The target was a metal-sulfur cluster assembly factor from Candidatus Nanopusillus sp. Its site combined proline-rich loops, a helix and a strand of alternating acidic and hydrophobic residues.

Target sequence: MDDKQKILNVLKSILDPEIGYDIVSLGMVEELRIEDNKVYVKFLPTTPMCPYLPYLIEAITIKIRKLGYDVEIEIDFENQWSPERIDPEIRKKFNMQ

Starting nanobody (VHH): QVQLVESGGGLVQAGGSLRLSCAVSGRTFNIYDAGWFRQAPGKEREFVATIRWNGDITLYADSVKGRFTISRDTAKNMVFLQMNSLKIEDTALYYCAVWMLRPGPHRGGRRITQYWGQGTQVTVSS

Binding changes were judged from computed structures, so neither structures nor outcomes were measured in the lab. Numbering ran sequentially along each chain, without an antibody scheme. All mutations were in the binder, each candidate being built on the best design so far, the current lead.

## Candidate 1

F to G at position 29 changed a CDR1 residue with no lasting target contact. It came with L to Y at position 59, in CDR2, where leucine lay against target P51 and Y52.

The prediction was that the pair greatly strengthened binding, and it became the current lead. G29 made no stable contact, while Y59 kept both partners and reached target P17. Aromatic rings stack well on prolines, making tyrosine a plausible contributor, but neither mutation was tested alone.

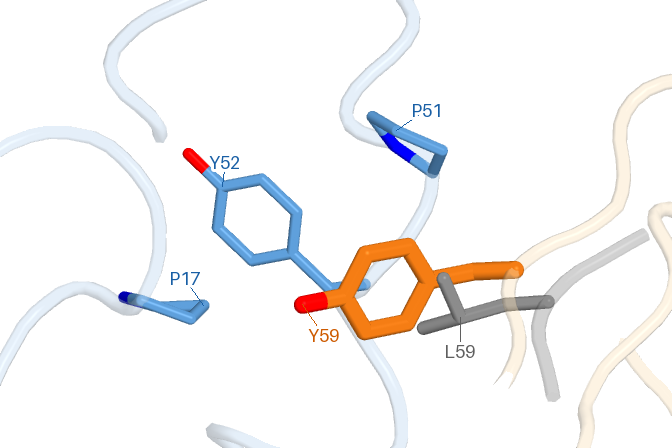
L to Y at position 59 beside target P17, P51 and Y52, with the old side chain gray, the new one orange and target residues blue. Each close-up shows one of several predicted models, with close polar atoms joined by dashes; only those that persist from model to model count as bonds in the text.

## Candidate 2

Y to E at position 32 (CDR1) and L to I at position 101 (CDR3) changed two residues resting on target F77.

This variant was expected to bind far more weakly than the current lead and was dropped. It could not be placed reliably on the target. A charge beside the nonpolar F77 ring may have been costly, as may isoleucine's different branching.

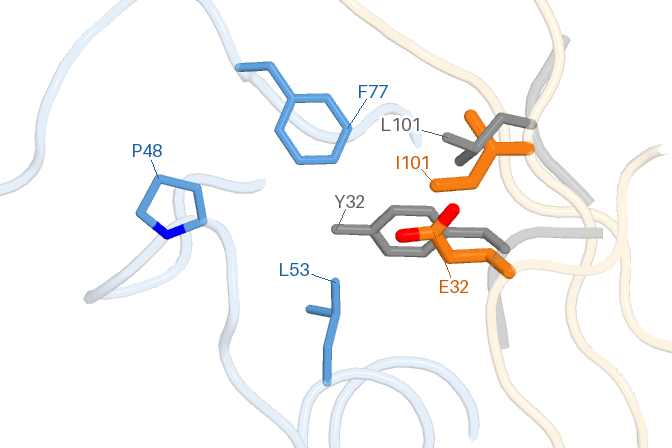
Y to E at position 32 and L to I at position 101, with target P48, L53 and F77.

## Candidate 3

G to Q at position 109 added a side chain where CDR3 only grazed target E74 and I75.

The mutation seemed to diminish predicted affinity and was not kept. Q109 met target K42 and D76, while binder H106 lost its contact with K42 and its hydrogen bonding to target E74. The long polar side chain may have disturbed the loop without giving enough in return.

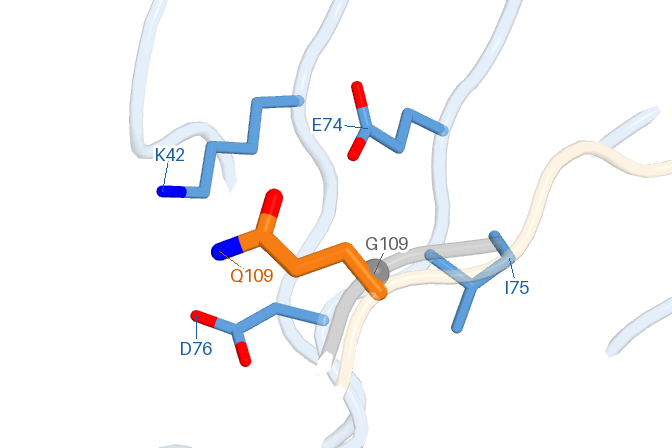
G to Q at position 109, with target K42, E74, I75 and D76.

## Candidate 4

CDR3 received H to R at position 106 and I to V at position 112. Histidine had touched target K42 and hydrogen-bonded to E74. Isoleucine had nestled among target I57, I73 and I75, pairing backbones with I73.

Together they left computed affinity about unchanged, and the current lead stayed. V112 preserved those contacts, suggesting that a smaller branched hydrophobe sufficed. R106 traded histidine's partners for a salt bridge to target E31, perhaps offset by repulsion from target R33.

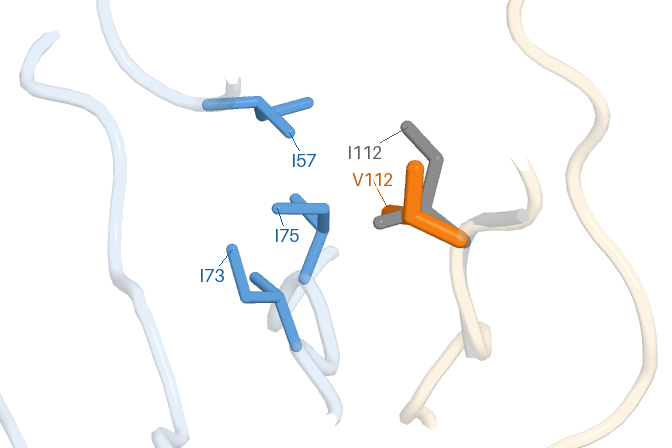
I to V at position 112, with target I57, I73 and I75.

## Candidate 5

L to K at position 101 and R to F at position 110 changed two CDR3 neighbours of target F77. R110 had also paired backbones with target I75.

Modelled binding deteriorated, and both were discarded. F110 retained arginine's contacts, but K101 no longer held against the target. Lost hydrophobic cover on F77 was a likely, though unisolated, cause.

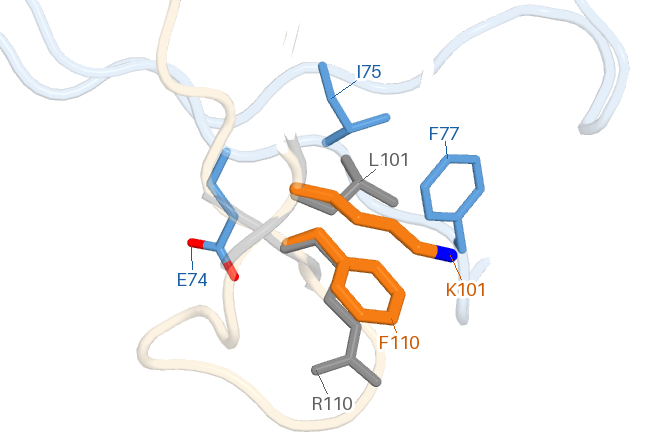
L to K at position 101 and R to F at position 110, with target E74, I75 and F77.

## Candidate 6

P to L at position 105 and R to N at position 111 replaced CDR3 residues lying against target E74 and E72, respectively.

The pair was predicted to weaken binding and was set aside. L105 made a backbone hydrogen bond to E74, but N111 hardly reached the strand. A short neutral side chain probably suited this acidic patch less than arginine, though losing proline's rigidity could also have mattered.

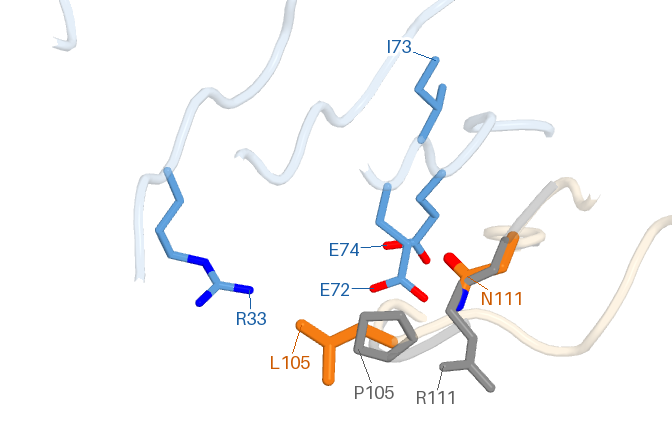
P to L at position 105 and R to N at position 111, with target R33, E72, I73 and E74.

## Candidate 7

Y to D at position 32 removed a ring from target F77, and Y to T at position 59 removed another from target P17, P51 and Y52.

Much weaker binding was expected of this variant, so the current lead stood. D32 found no stable partner, and T59 lost P17. Other losses included the backbone bond between binder I112 and target I73. The short polar replacements presumably could not cover the same surface.

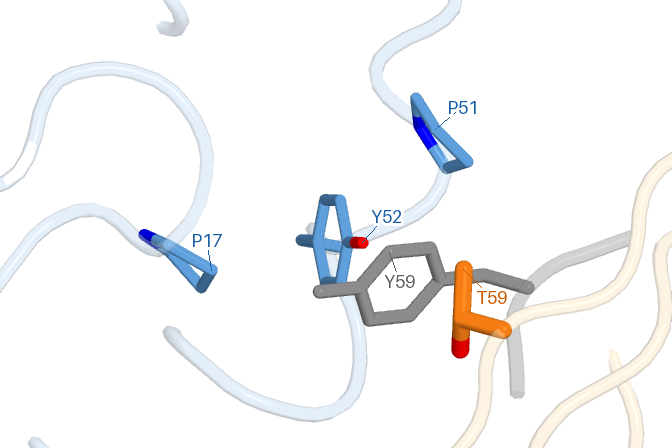
Y to T at position 59, with target P17, P51 and Y52.

## Candidate 8

D to T at position 56 altered a CDR2 residue without a persistent target contact.

It appeared to enhance modelled affinity and was carried forward. T56 had no regular partner either, although binder Y32 regained a contact with target L53. Removing a negative charge may have helped against an acidic site, but the local contacts did not explain the gain.

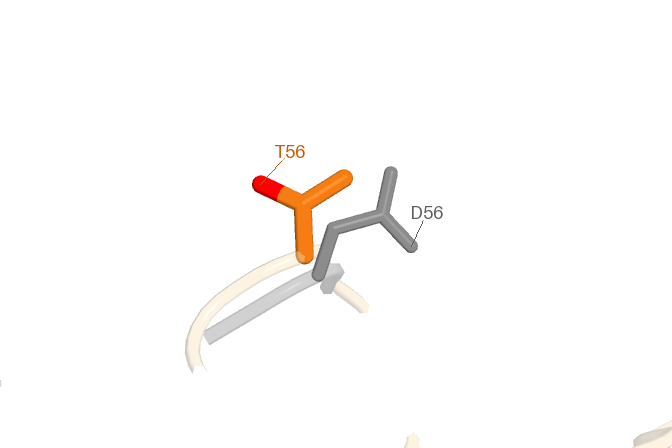
D to T at position 56, with no target residue near enough to draw.

## Candidate 9

Y to D at position 59 was paired with W to Y at position 99, in CDR3. The old tyrosine had touched target P51 and Y52, and the tryptophan target P54 and I57 on the helix.

The effect was a large fall in predicted affinity, and neither was kept. D59 held only P51, while Y99 retained both helix partners. An acid near target E18 and a smaller ring on the helix could each have contributed.

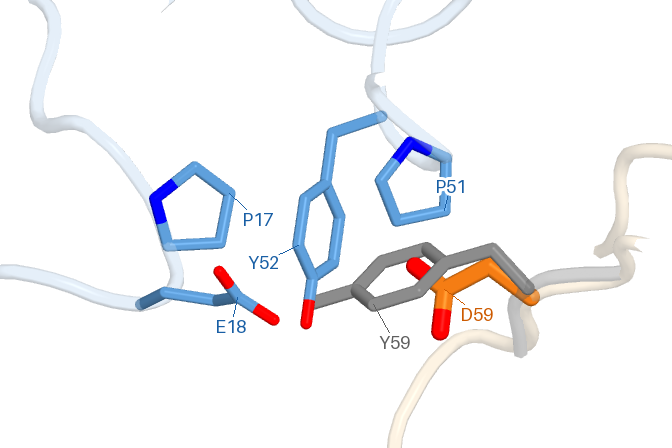
Y to D at position 59, with target P17, E18, P51 and Y52.

## Candidate 10

I to P at position 57 replaced a CDR2 side chain resting on target M49 and P51.

Computed binding declined relative to the current lead, so isoleucine stayed. P57 reached only P51. Binder Y32 also lost target L53, and binder Q114 lost a hydrogen bond to target E58. Proline probably offered too little reach and may have bent the backbone.

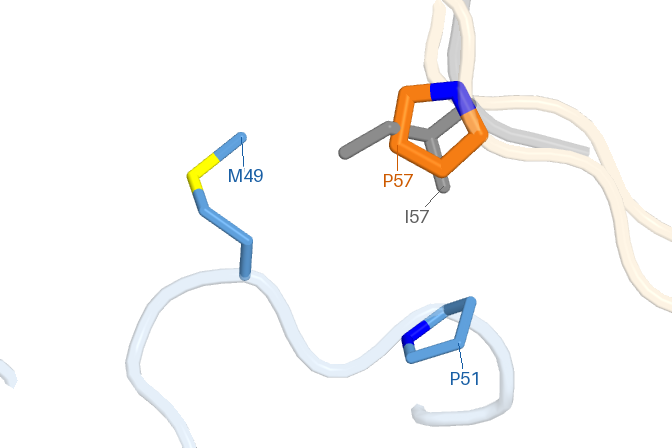
I to P at position 57, with target M49 and P51.

## Candidate 11

G to P at position 109 came with R to D at position 111. Glycine had brushed target E74 and I75, and arginine had formed a salt bridge with target E72.

The prediction was for far weaker binding, and the pair was dropped. No dependable bound arrangement emerged. Aspartate may have repelled E72, and proline may have distorted the backbone running along the target strand.

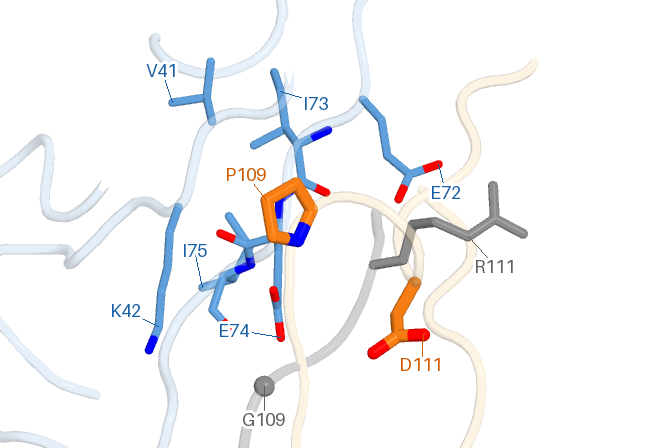
G to P at position 109 and R to D at position 111, overlaid on the earlier pose, with target V41, K42 and E72 through I75.

## Candidate 12

G to A at position 104 added a methyl group where CDR3 skimmed target E74.

The variant was expected to bind less well than the current lead and went no further. A104 settled against E74, but binder P105 lost its contact and H106 its backbone bond with that residue. The turn may have needed glycine's flexibility or small size.

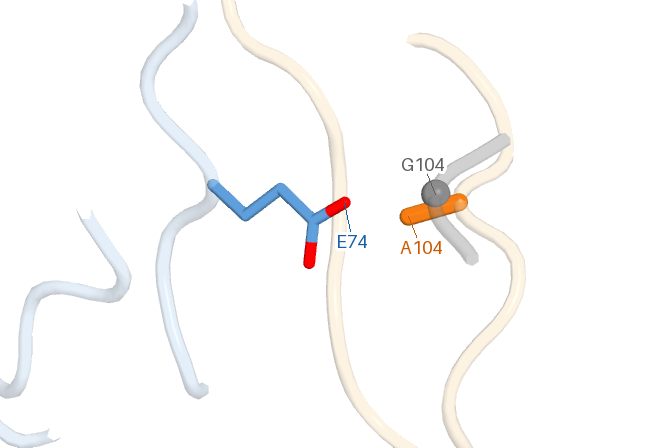
G to A at position 104, with target E74.

## Candidate 13

Y to E at position 59 changed the ring on target P51 and Y52. R to S at position 107 changed a CDR3 residue salt-bridged to target E78.

The pair seemed to reduce predicted affinity and was rejected. E59 kept both neighbours and hydrogen-bonded to Y52, while S107 scarcely reached E78. The new bond apparently did not make up for losing the ring, the salt bridge or both.

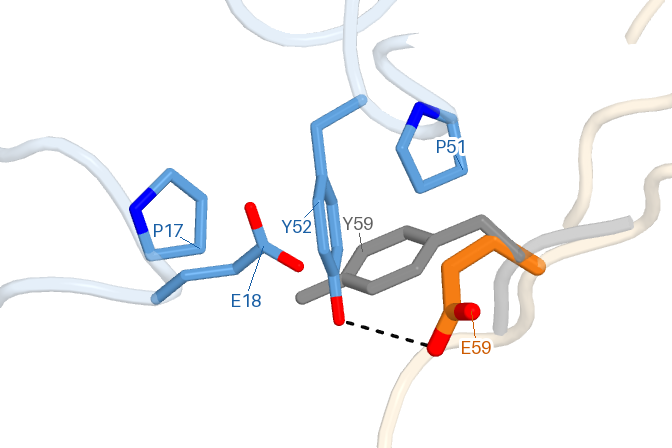
Y to E at position 59, with target P17, E18, P51 and Y52.

## Candidate 14

CDR3 received G to V at position 109 and Q to P at position 114. Glycine had lightly touched target E74 and I75, and glutamine had hydrogen-bonded to target E58.

Together they raised computed affinity, and this design became the current lead. V109 lay against target E74 and D76, P114 had no lasting contact, and binder R102 gained a salt bridge to target E72. Both substitutions may have stiffened the loop usefully, but their effects were not separated. Binder H106 lost the same contacts as in candidate 3, so that loss alone seemed a poor explanation for the earlier decline.

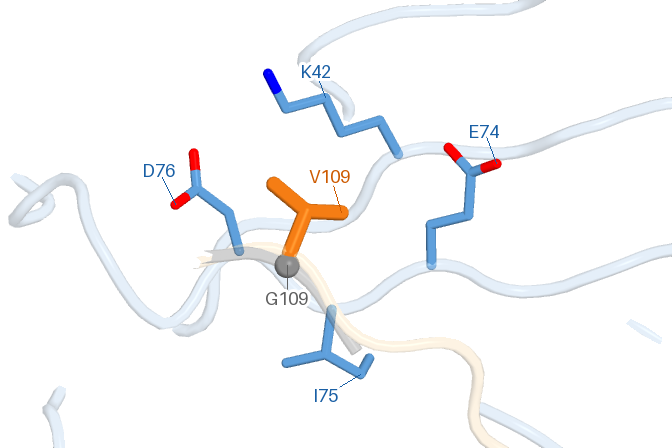
G to V at position 109, with target K42, E74, I75 and D76.

## Candidate 15

T to Q at position 50 lengthened a CDR2 side chain that touched target P54.

Modelled binding worsened, and threonine was retained. Q50 contacted target Y52 and P54 and hydrogen-bonded to the backbone of P51 and Y55. However, binder Y59 gained target Y55 while losing P51 and a hydrogen bond to E18. Glutamine probably made its extra contacts by displacing a well-placed neighbour.

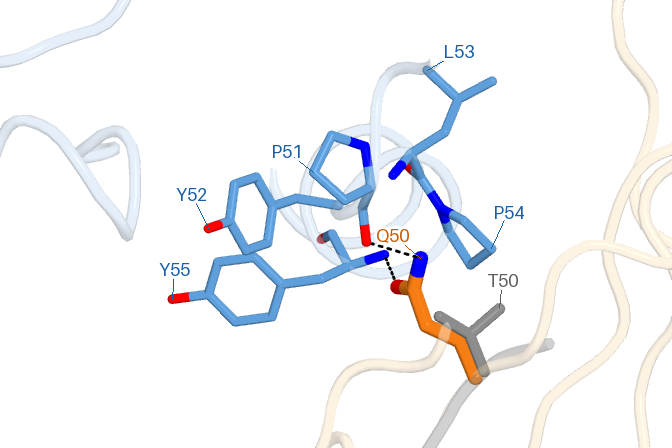
T to Q at position 50, with target P51 through Y55.

## Candidate 16

R to I at position 52 (CDR2) accompanied G to Y at position 108 (CDR3). Arginine had hydrogen-bonded to the backbone of target C50, and glycine had paired backbones with target F77 and E78.

These mutations were predicted to weaken binding sharply and were discarded. I52 leaned on target M49 and P51, and Y108 on E78, but the hydrogen bonds at both positions vanished. Added bulk seemed a poor substitute for them, although either mutation could have dominated.

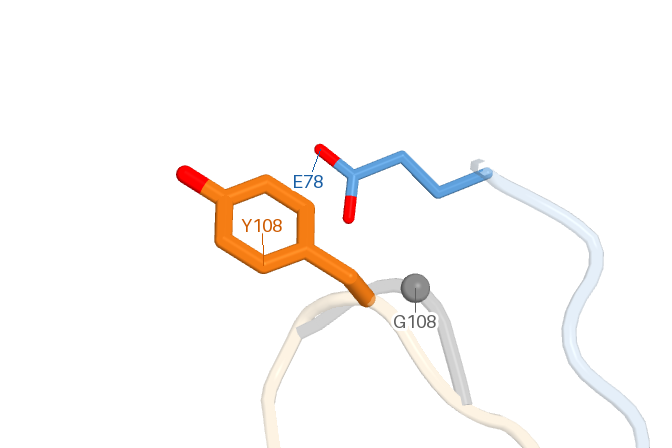
G to Y at position 108, with target E78.

## Candidate 17

D to I at position 33 (CDR1) and W to R at position 99 changed two residues on target P54. Tryptophan had also covered target I57.

Expected binding was far below that of the current lead, which was retained. The complex could not be modelled with confidence. A charge on the helix's hydrophobic patch was a plausible cause, but position 33 could not be ruled out.

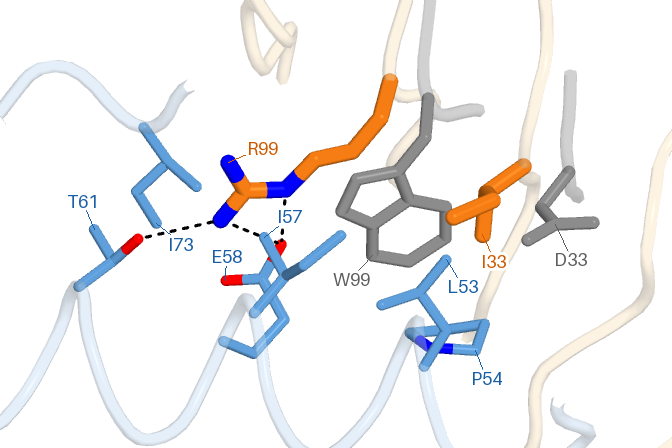
D to I at position 33 and W to R at position 99, with target L53, P54, I57, E58, T61 and I73.

## The resulting design

Candidate 14 was best overall, with a confidently modelled interface and far stronger predicted binding than the start. It carried F to G at position 29, D to T at position 56, L to Y at position 59, G to V at position 109 and Q to P at position 114.

Final sequence: QVQLVESGGGLVQAGGSLRLSCAVSGRTGNIYDAGWFRQAPGKEREFVATIRWNGTITYYADSVKGRFTISRDTAKNMVFLQMNSLKIEDTALYYCAVWMLRPGPHRGVRRITPYWGQGTQVTVSS

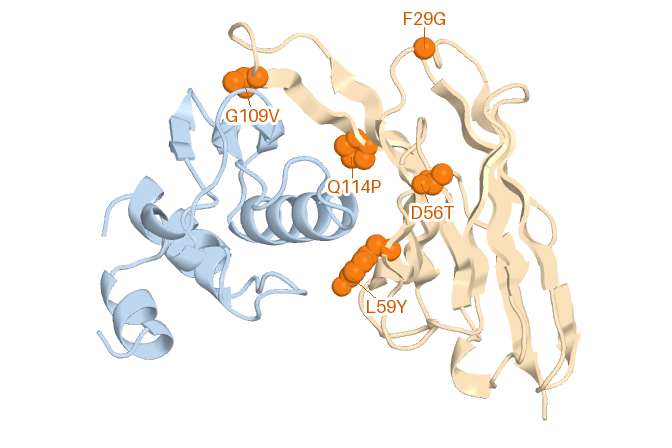
The final complex, with the target pale blue, the binder pale orange and side chains differing from the start as orange spheres.

## What the predictions favored

On the target's loops and helix, the predictions favored aromatic and hydrophobic cover: binder Y59 on target P17, P51 and Y52, binder I57 on target M49 and P51, and binder W99 on target P54 and I57. Binder Y32 and L101 covered target F77. In CDR2, the best design also had small T50, hydrogen-bonding R52 and neutral T56.

Along the target strand, they favored backbone pairing through binder positions 108, 110 and 112, with a branched hydrophobe at 112 and arginines at 102 and 111 near target E72. Glycine was preferred at binder position 104 and probably 108, and V109 with P114 helped as a pair.

The changes to avoid were a longer side chain at binder position 50, proline at 57, alanine at 104 and glutamine at 109. On the less certain evidence of paired mutations, the predictions also disfavored charges at 32, 59, 99 or 101, proline at 109, and losing arginine at 52, 107 or 111.